# Side-chain requirements of a minibinder against ribonuclease VapC22

The site on the bacterial ribonuclease VapC22 posed a problem of mixed chemistry: nonpolar side chains lay among acidic residues and loops with polar backbone groups. Covering such a surface displaces water from all of them, so a binder has to balance the burial of nonpolar groups against the cost of stripping water from polar ones.

Target sequence: MKLLLDTHTLLWLVEGDAKLTERAADVVADSEAELFLSPASCWELGIKVGLGKIQLQEPLVDYLHDAVRLYELTVLPIGFAHVARVATLPHHHKDPFDRLLVAQALENGLTLLSGDKQLDAYGVARIW

Starting design, an 85-residue minibinder: SNKEEEKKRKKYRRKSQIKYNRKRGKYRKKLNKYLDDYRKKNGLPSDAEDEEVRKAKRAFSEKLEKLYAAVKAEEEREFLEDIAQ

Here is the predicted structure of the unmutated complex.
């Protein structure tokens, strides 16, 4: 199963937050799971750290490198096909980071690992 | 086969990492609450770094080292039990 993490899922996984459900933890642990991270989520995290809304236990660059190494994440580049898909998405909500994650998931056949039920309106596969 | 054993090792490695992170998160919350209460009780700034604070942080680090070792030992035991079946 090919899973694309959203920003909150990444944080809850690394920090051991109880908001990560047992189901989400089980699918992450599955040896057949391929785990993807978008630069969009990395950028969103960087913005929130810079605004003081999120405080990390280490510098952001080290935090991301550690997460990628420990969970064997594949960073999925943002291509023109993803950007073009965003432009045609219905306007169910306005979060530009979520809309790009949905576009990447649809274009690459990924399932979102996200607790955000609002993303279901796009017809993307989602597990939580 | 070697591929099947490698898949099982990956499974148990990911499970143990999630377990370690969850327990570490709980310990960190307890440390932070202790330090906040200590600093307030003694009229100290929220970022004070006196000897009591440094001592508590060292104890936390030692507790994490023991936790990591225990989690890795459990991971190995569970993996070996699984491949023996």

All structures and binding outcomes described here were computed rather than measured. Each variant was compared with its parent, the best design at that point.

## R14N

Binder Arg14, in helix 1, hydrogen-bonded to the target backbone at Val28, Asp30 and Ala33 and lay against Ala29 and Leu35. Were the binder to take on R14N, the predicted result would be a large loss of binding. The variant could not be placed reliably on the target. Asparagine was probably too short to reach the backbone groups that arginine had bridged.

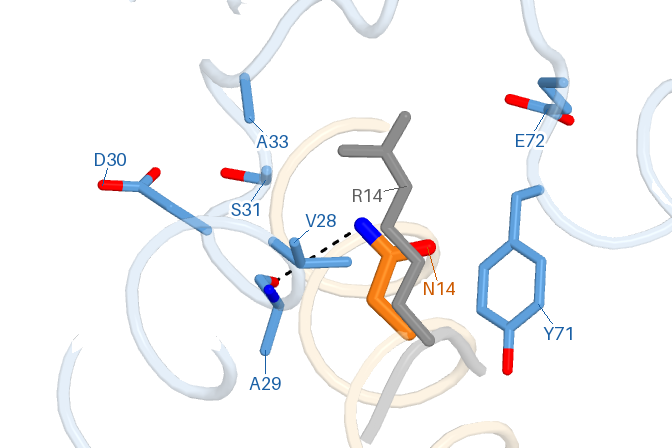
R14N near target Val28, Asp30 and Ala33, with the old side chain in gray, the new one in orange and target residues in blue. Here and below, any dashes link polar atoms that lie close in one sampled model; a bond that most other predictions lack is treated as absent in the text.

## K19E

K19E reversed the charge of binder Lys19, a helix 1 residue with no persistent target contact. For this variant, predicted binding remained about the same, and the parent was retained. Glu19 also stayed clear of the target, which probably explained the tolerance.

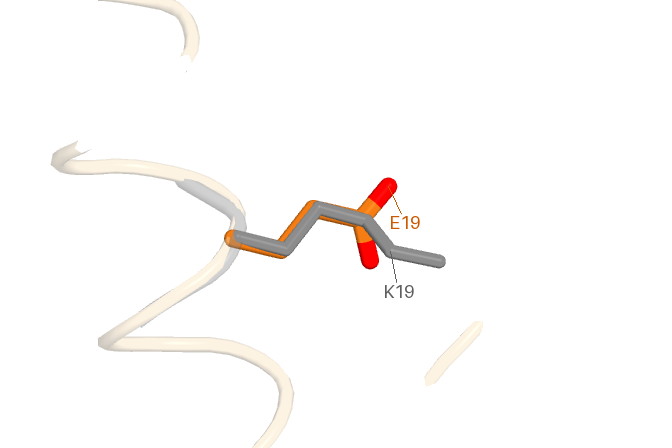
K19E, with no target residue near enough to be drawn.

## I18A

Binder Ile18, in helix 1, rested against the nonpolar target residues Leu13, Ala25 and Val28. Relative to the parent, I18A greatly weakened the predicted association. No dependable bound arrangement emerged. A lone methyl group presumably left this hydrophobic patch largely uncovered.

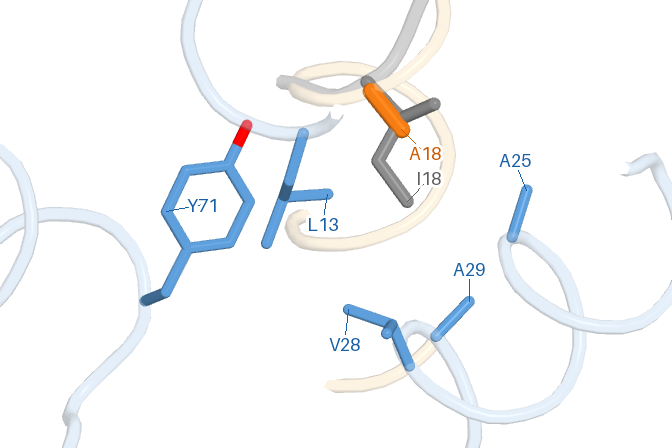
I18A beside target Leu13, Ala25, Val28 and Tyr71.

## R22F

Binder Arg22, a turn farther along, contacted target Gly16 and hydrogen-bonded to the backbone of Leu20. With R22F, the computed result was a loss of binding. The variant's position on the target was uncertain. A phenyl ring lacks both hydrogen-bond donors and positive charge, and so was probably a poor partner for this polar loop.

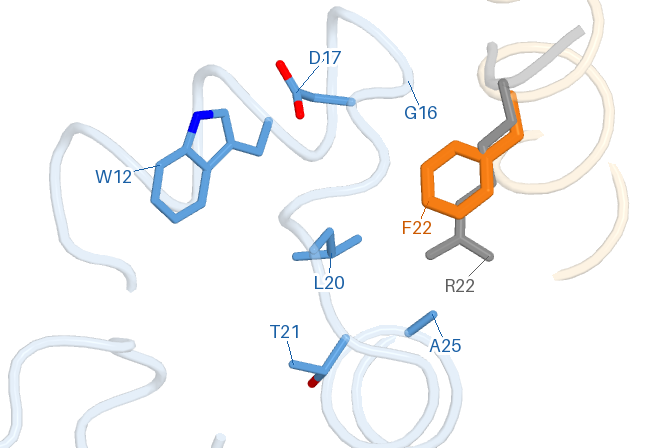
R22F near target Gly16, Asp17, Leu20 and Thr21.

## N21D

Binder Asn21, in helix 1, hydrogen-bonded to target Tyr71 and to the backbone of Leu13 and Val14, and also leaned on Val14. For the N21D variant, predicted binding improved, and it became the parent.

Asp21 kept the Val14 packing and the Tyr71 bond but gave up the backbone bonds. Target Tyr71 gained a hydrogen bond to the backbone of binder Gln17 and packing from binder Ile18. Meanwhile, binder Lys7 lost its packing against target Glu32, and binder Lys10 its salt bridge to target Glu72. A carboxylate may have been a better acceptor for the tyrosine hydroxyl, settling the helix around that ring.

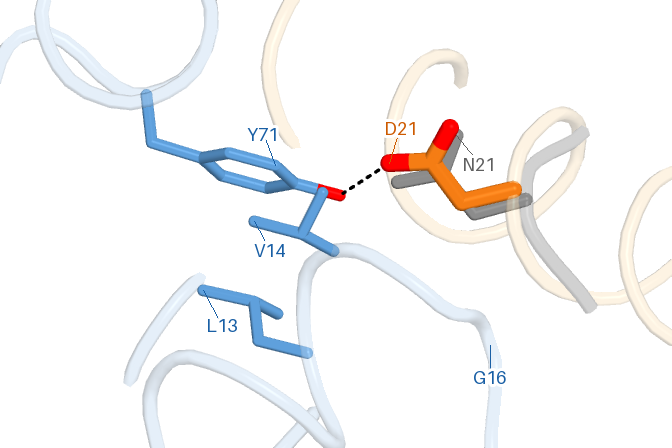
N21D beside target Leu13, Val14, Gly16 and Tyr71.

## R14F

R14F put an aromatic ring in place of binder Arg14, which bonded to the target backbone at Val28, Asp30 and Ala33 and touched Ala29 and Leu35. Relative to the parent, it greatly weakened the modelled association, and no reliable complex was obtained. Together with R14N, this suggested that neither bulk nor polarity alone sufficed: the position seemed to need donors at the end of a long side chain.

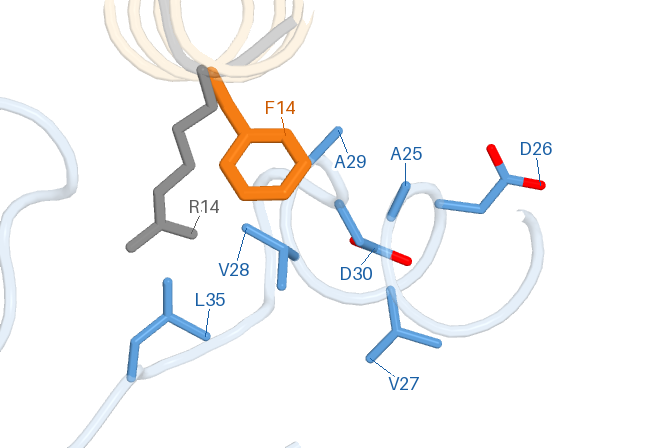
R14F, superimposed on the parent's pose, near target Val28, Ala29, Asp30 and Leu35.

## R24V

Binder Arg24, in helix 1, hydrogen-bonded to the backbone of target Val14. Were the binder to adopt R24V, essentially no change in binding would be expected, and the parent was kept. Val24 made no lasting contact. Binder Lys11 came to rest against target Ser31, while binder Arg14 lost its bond to the backbone of target Asp30. The Arg24 hydrogen bond appeared dispensable.

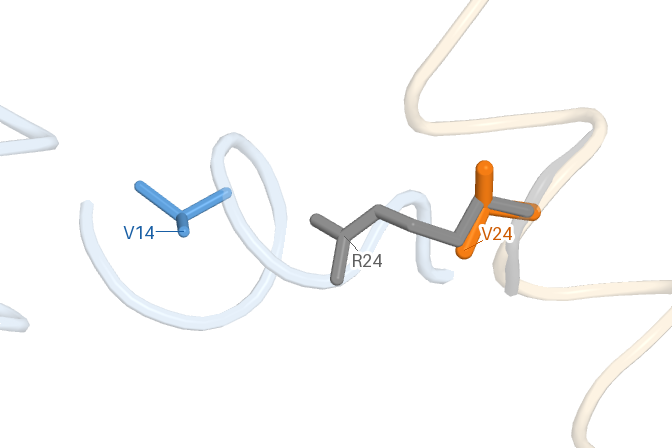
R24V beside target Val14.

## I18F

In the parent, binder Ile18 contacted target Ala25, Val28 and Tyr71. For the I18F variant, predicted binding deteriorated sharply. Phe18 lay against target Leu13, Leu20 and Ala25, and its backbone bonded to Tyr71. Binder Lys7 and Lys11 gained packing against target Glu32 and Ser31, respectively. Binder Arg14 gained a bond to the backbone of target Glu72 but lost its contacts with Ala29 and Asp30. The ring was probably too large for the patch and shifted the helix, so its new contacts did not amount to a better fit.

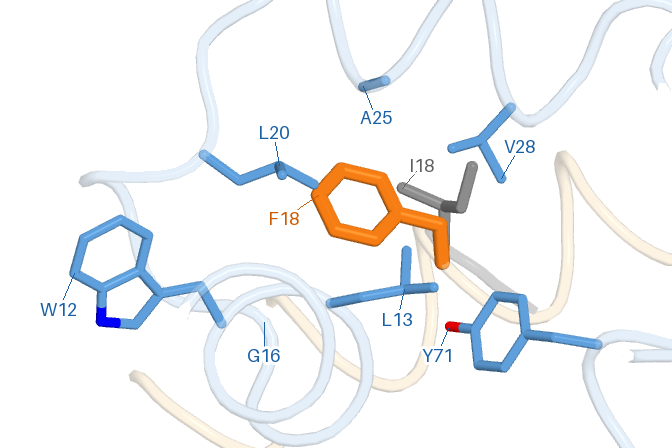
I18F among target Leu13, Leu20, Ala25, Val28 and Tyr71.

## K10R

Binder Lys10, in helix 1, lay against target Glu72. Relative to the parent, K10R strengthened the predicted association and was carried forward with N21D.

Arg10 kept the Glu72 contact and added a hydrogen bond to the backbone of target Ser31, a residue that binder Lys11 now also touched. Binder Arg14 exchanged its bonds to the target backbone at Val28 and Asp30 for bonding at Glu72. The longer reach and broader donor group of arginine probably let it span neighbouring loops while preserving the positive charge.

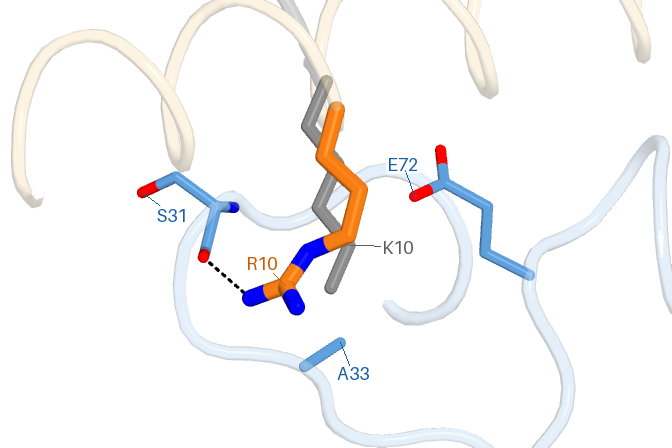
K10R near target Ser31, Ala33 and Glu72.

## D21E

Binder Asp21 touched target Val14 and hydrogen-bonded to Tyr71. Were it lengthened by D21E, the predicted result would be a large loss of binding. Glu21 still touched Val14 but no longer bonded to Tyr71. Binder Arg14 gained packing against that tyrosine, but the bonds from the binder Gln17 backbone to target Tyr71 and from binder Arg24 to target Val14 disappeared. Since the charge was unchanged, the extra methylene probably carried the carboxylate out of position.

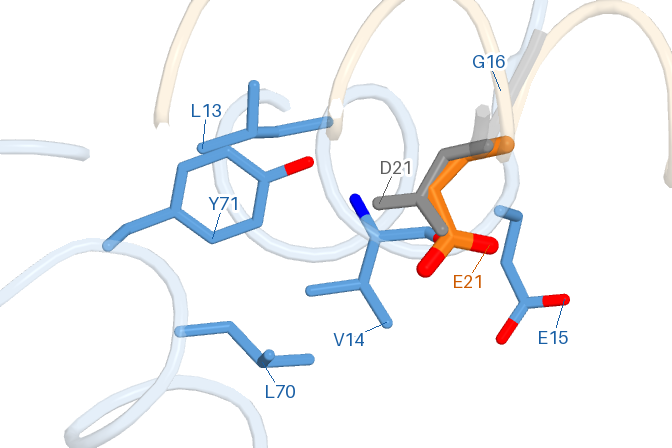
D21E beside target Val14, Glu15, Leu70 and Tyr71.

## S61D

Binder Ser61 sat in helix 2 and had no sustained contact with the target. For the S61D variant, modelled binding persisted largely unchanged, and the substitution was not adopted. Asp61 likewise made no stable contact, so its charge was probably too remote to matter.

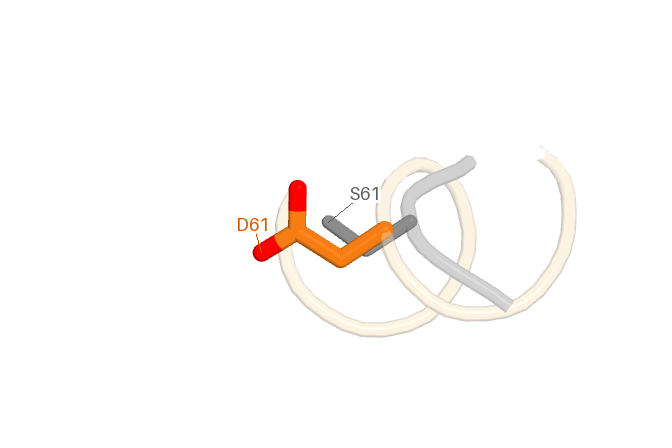
S61D, with no target residue within drawing range.

## G25N

Binder Gly25, in helix 1, only grazed target Glu15. Relative to the parent, G25N strengthened the computed association, making K10R+N21D+G25N the new parent. Asn25 lay against target Gly16 and hydrogen-bonded to its backbone. Glycine leaves its backbone unusually accessible, and a short amide probably exploited that opening in the target loop to extend the interface.

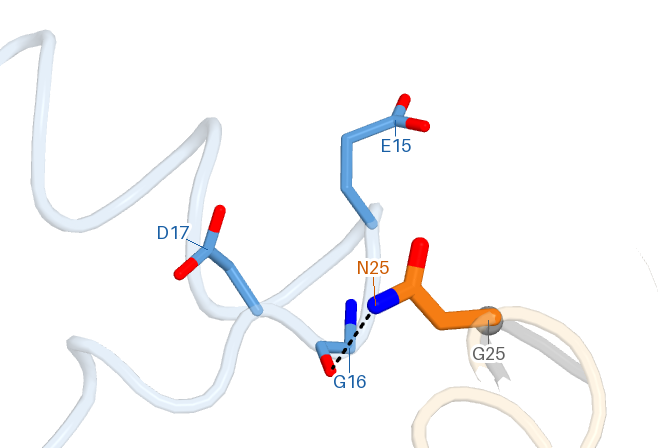
G25N beside target Glu15, Gly16 and Asp17.

## R10N

Binder Arg10 bonded to the backbone of target Ser31 and contacted Glu72. With R10N, the predicted result was a large loss of binding. Asn10 scarcely reached Glu72. Binder Arg14 also rearranged, regaining bonds to the target backbone at Val28 and Asp30 and forming a salt bridge with Glu72, while losing Leu35 packing and backbone bonds at Ala33 and Tyr71. Taken with K10R, this suggested that position 10 needed length, positive charge or both.

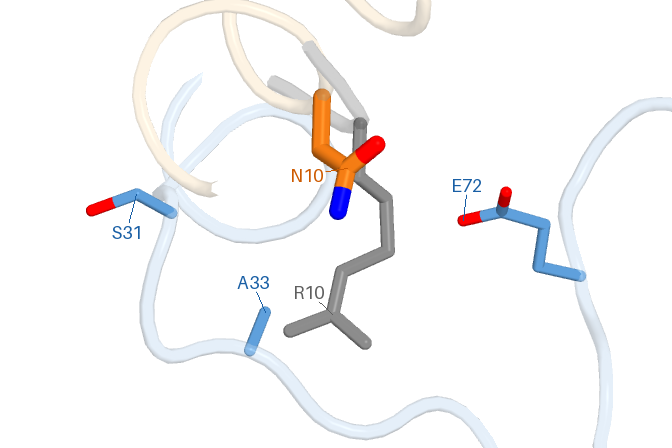
R10N near target Ser31, Ala33 and Glu72.

## R24W

R24W placed an indole ring where binder Arg24 had bonded to the backbone of target Val14. For this variant, binding was predicted to deteriorate. Trp24 lost that bond and rested against target Gln57 instead. Because valine had given up the same bond without penalty in an earlier parent, the bulk of tryptophan was the likelier cause, although the contacts did not establish this.

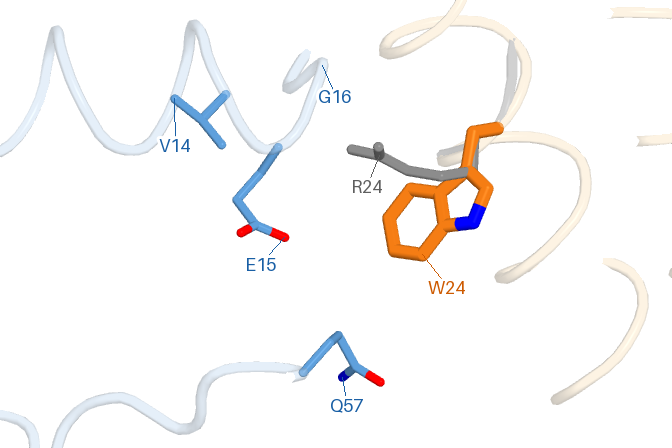
R24W near target Val14, Glu15, Gly16 and Gln57.

## R13L

Binder Arg13, in helix 1, formed a salt bridge with target Glu72. Relative to the parent, R13L greatly weakened the predicted association. The variant had no well-defined placement on the target. Leucine cannot pair with a carboxylate, and probably deprived Glu72 of an important countercharge.

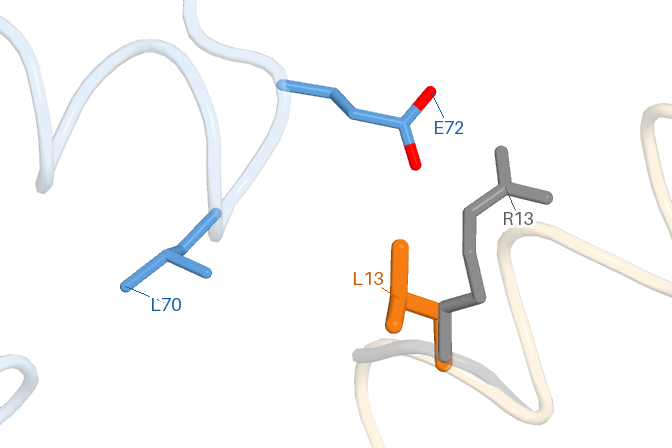
R13L, superimposed on the parent's pose, near target Leu70 and Glu72.

## D21G

D21G removed the side chain with which binder Asp21 touched target Val14 and bonded to Tyr71. Were the binder to take on this substitution, a large loss of binding would be expected. Gly21 only brushed target Glu15 and Gly16, and the backbone of binder Ile18 lost its bond to target Tyr71. The missing acceptor probably loosened the arrangement around the tyrosine, and glycine's flexibility may also have destabilized the helix.

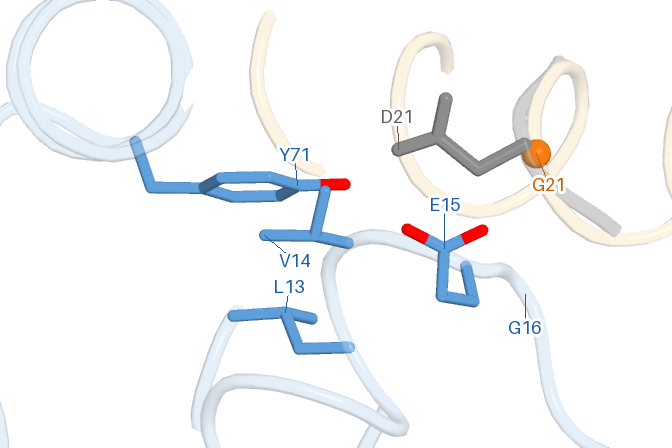
D21G beside target Val14, Glu15, Gly16 and Tyr71.

## I18L

Binder Ile18 fitted against target Leu13, Ala25, Val28 and Tyr71, and its backbone bonded to Tyr71. For the isomeric I18L variant, predicted binding deteriorated. Leu18 preserved these contacts except that with Val28. The penalty was smaller than those for alanine and phenylalanine in earlier parents, suggesting that leucine had a suitable volume but that isoleucine's branching better matched the patch.

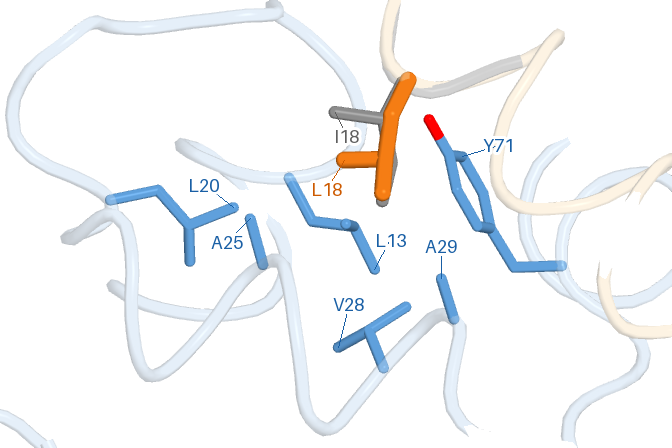
I18L among target Leu13, Ala25, Val28 and Tyr71.

## The final design, K10R+N21D+G25N

The best design overall was K10R+N21D+G25N. It was predicted to bind far better than the starting design, and its interface was modelled with confidence.

Final sequence: SNKEEEKKRRKYRRKSQIKYDRKRNKYRKKLNKYLDDYRKKNGLPSDAEDEEVRKAKRAFSEKLEKLYAAVKAEEEREFLEDIAQ

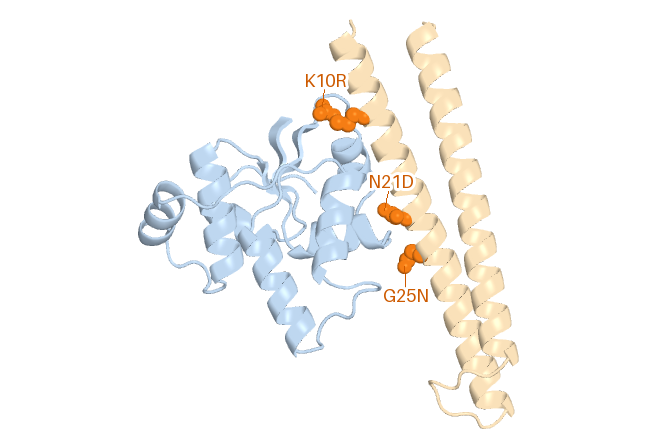
The final complex, with the target in pale blue, the binder in pale orange and the side chains that differ from the start as orange spheres.

## What VapC22 wanted from a binder

The predictions favored an interface carried by helix 1, with a closely fitted centre flanked by polar and basic side chains. At that centre, binder position 18 did best with isoleucine against target Leu13, Ala25, Val28 and Tyr71. Binder position 21 did best with aspartate, a short acceptor for target Tyr71. Binder Gln17 lay against target Leu70 and Tyr71 but was never varied.

On one flank, the predictions favored arginine at binder positions 10, 13 and 14, where long, positively charged donors reached target Glu72 and the backbone around Ser31 and Ala33. On the other, they favored arginine at binder position 22 and asparagine at 25, facing the target loop containing Gly16 and Leu20.

The predictions argued against shortening the arginines at binder positions 10 and 14, placing nonpolar residues at 13, 14 or 22, altering the size or branching at 18, lengthening or removing the side chain at 21, and introducing tryptophan at 24. Valine at 24 and acidic residues at the noncontacting positions 19 and 61 were tolerated, with no predicted gain in binding.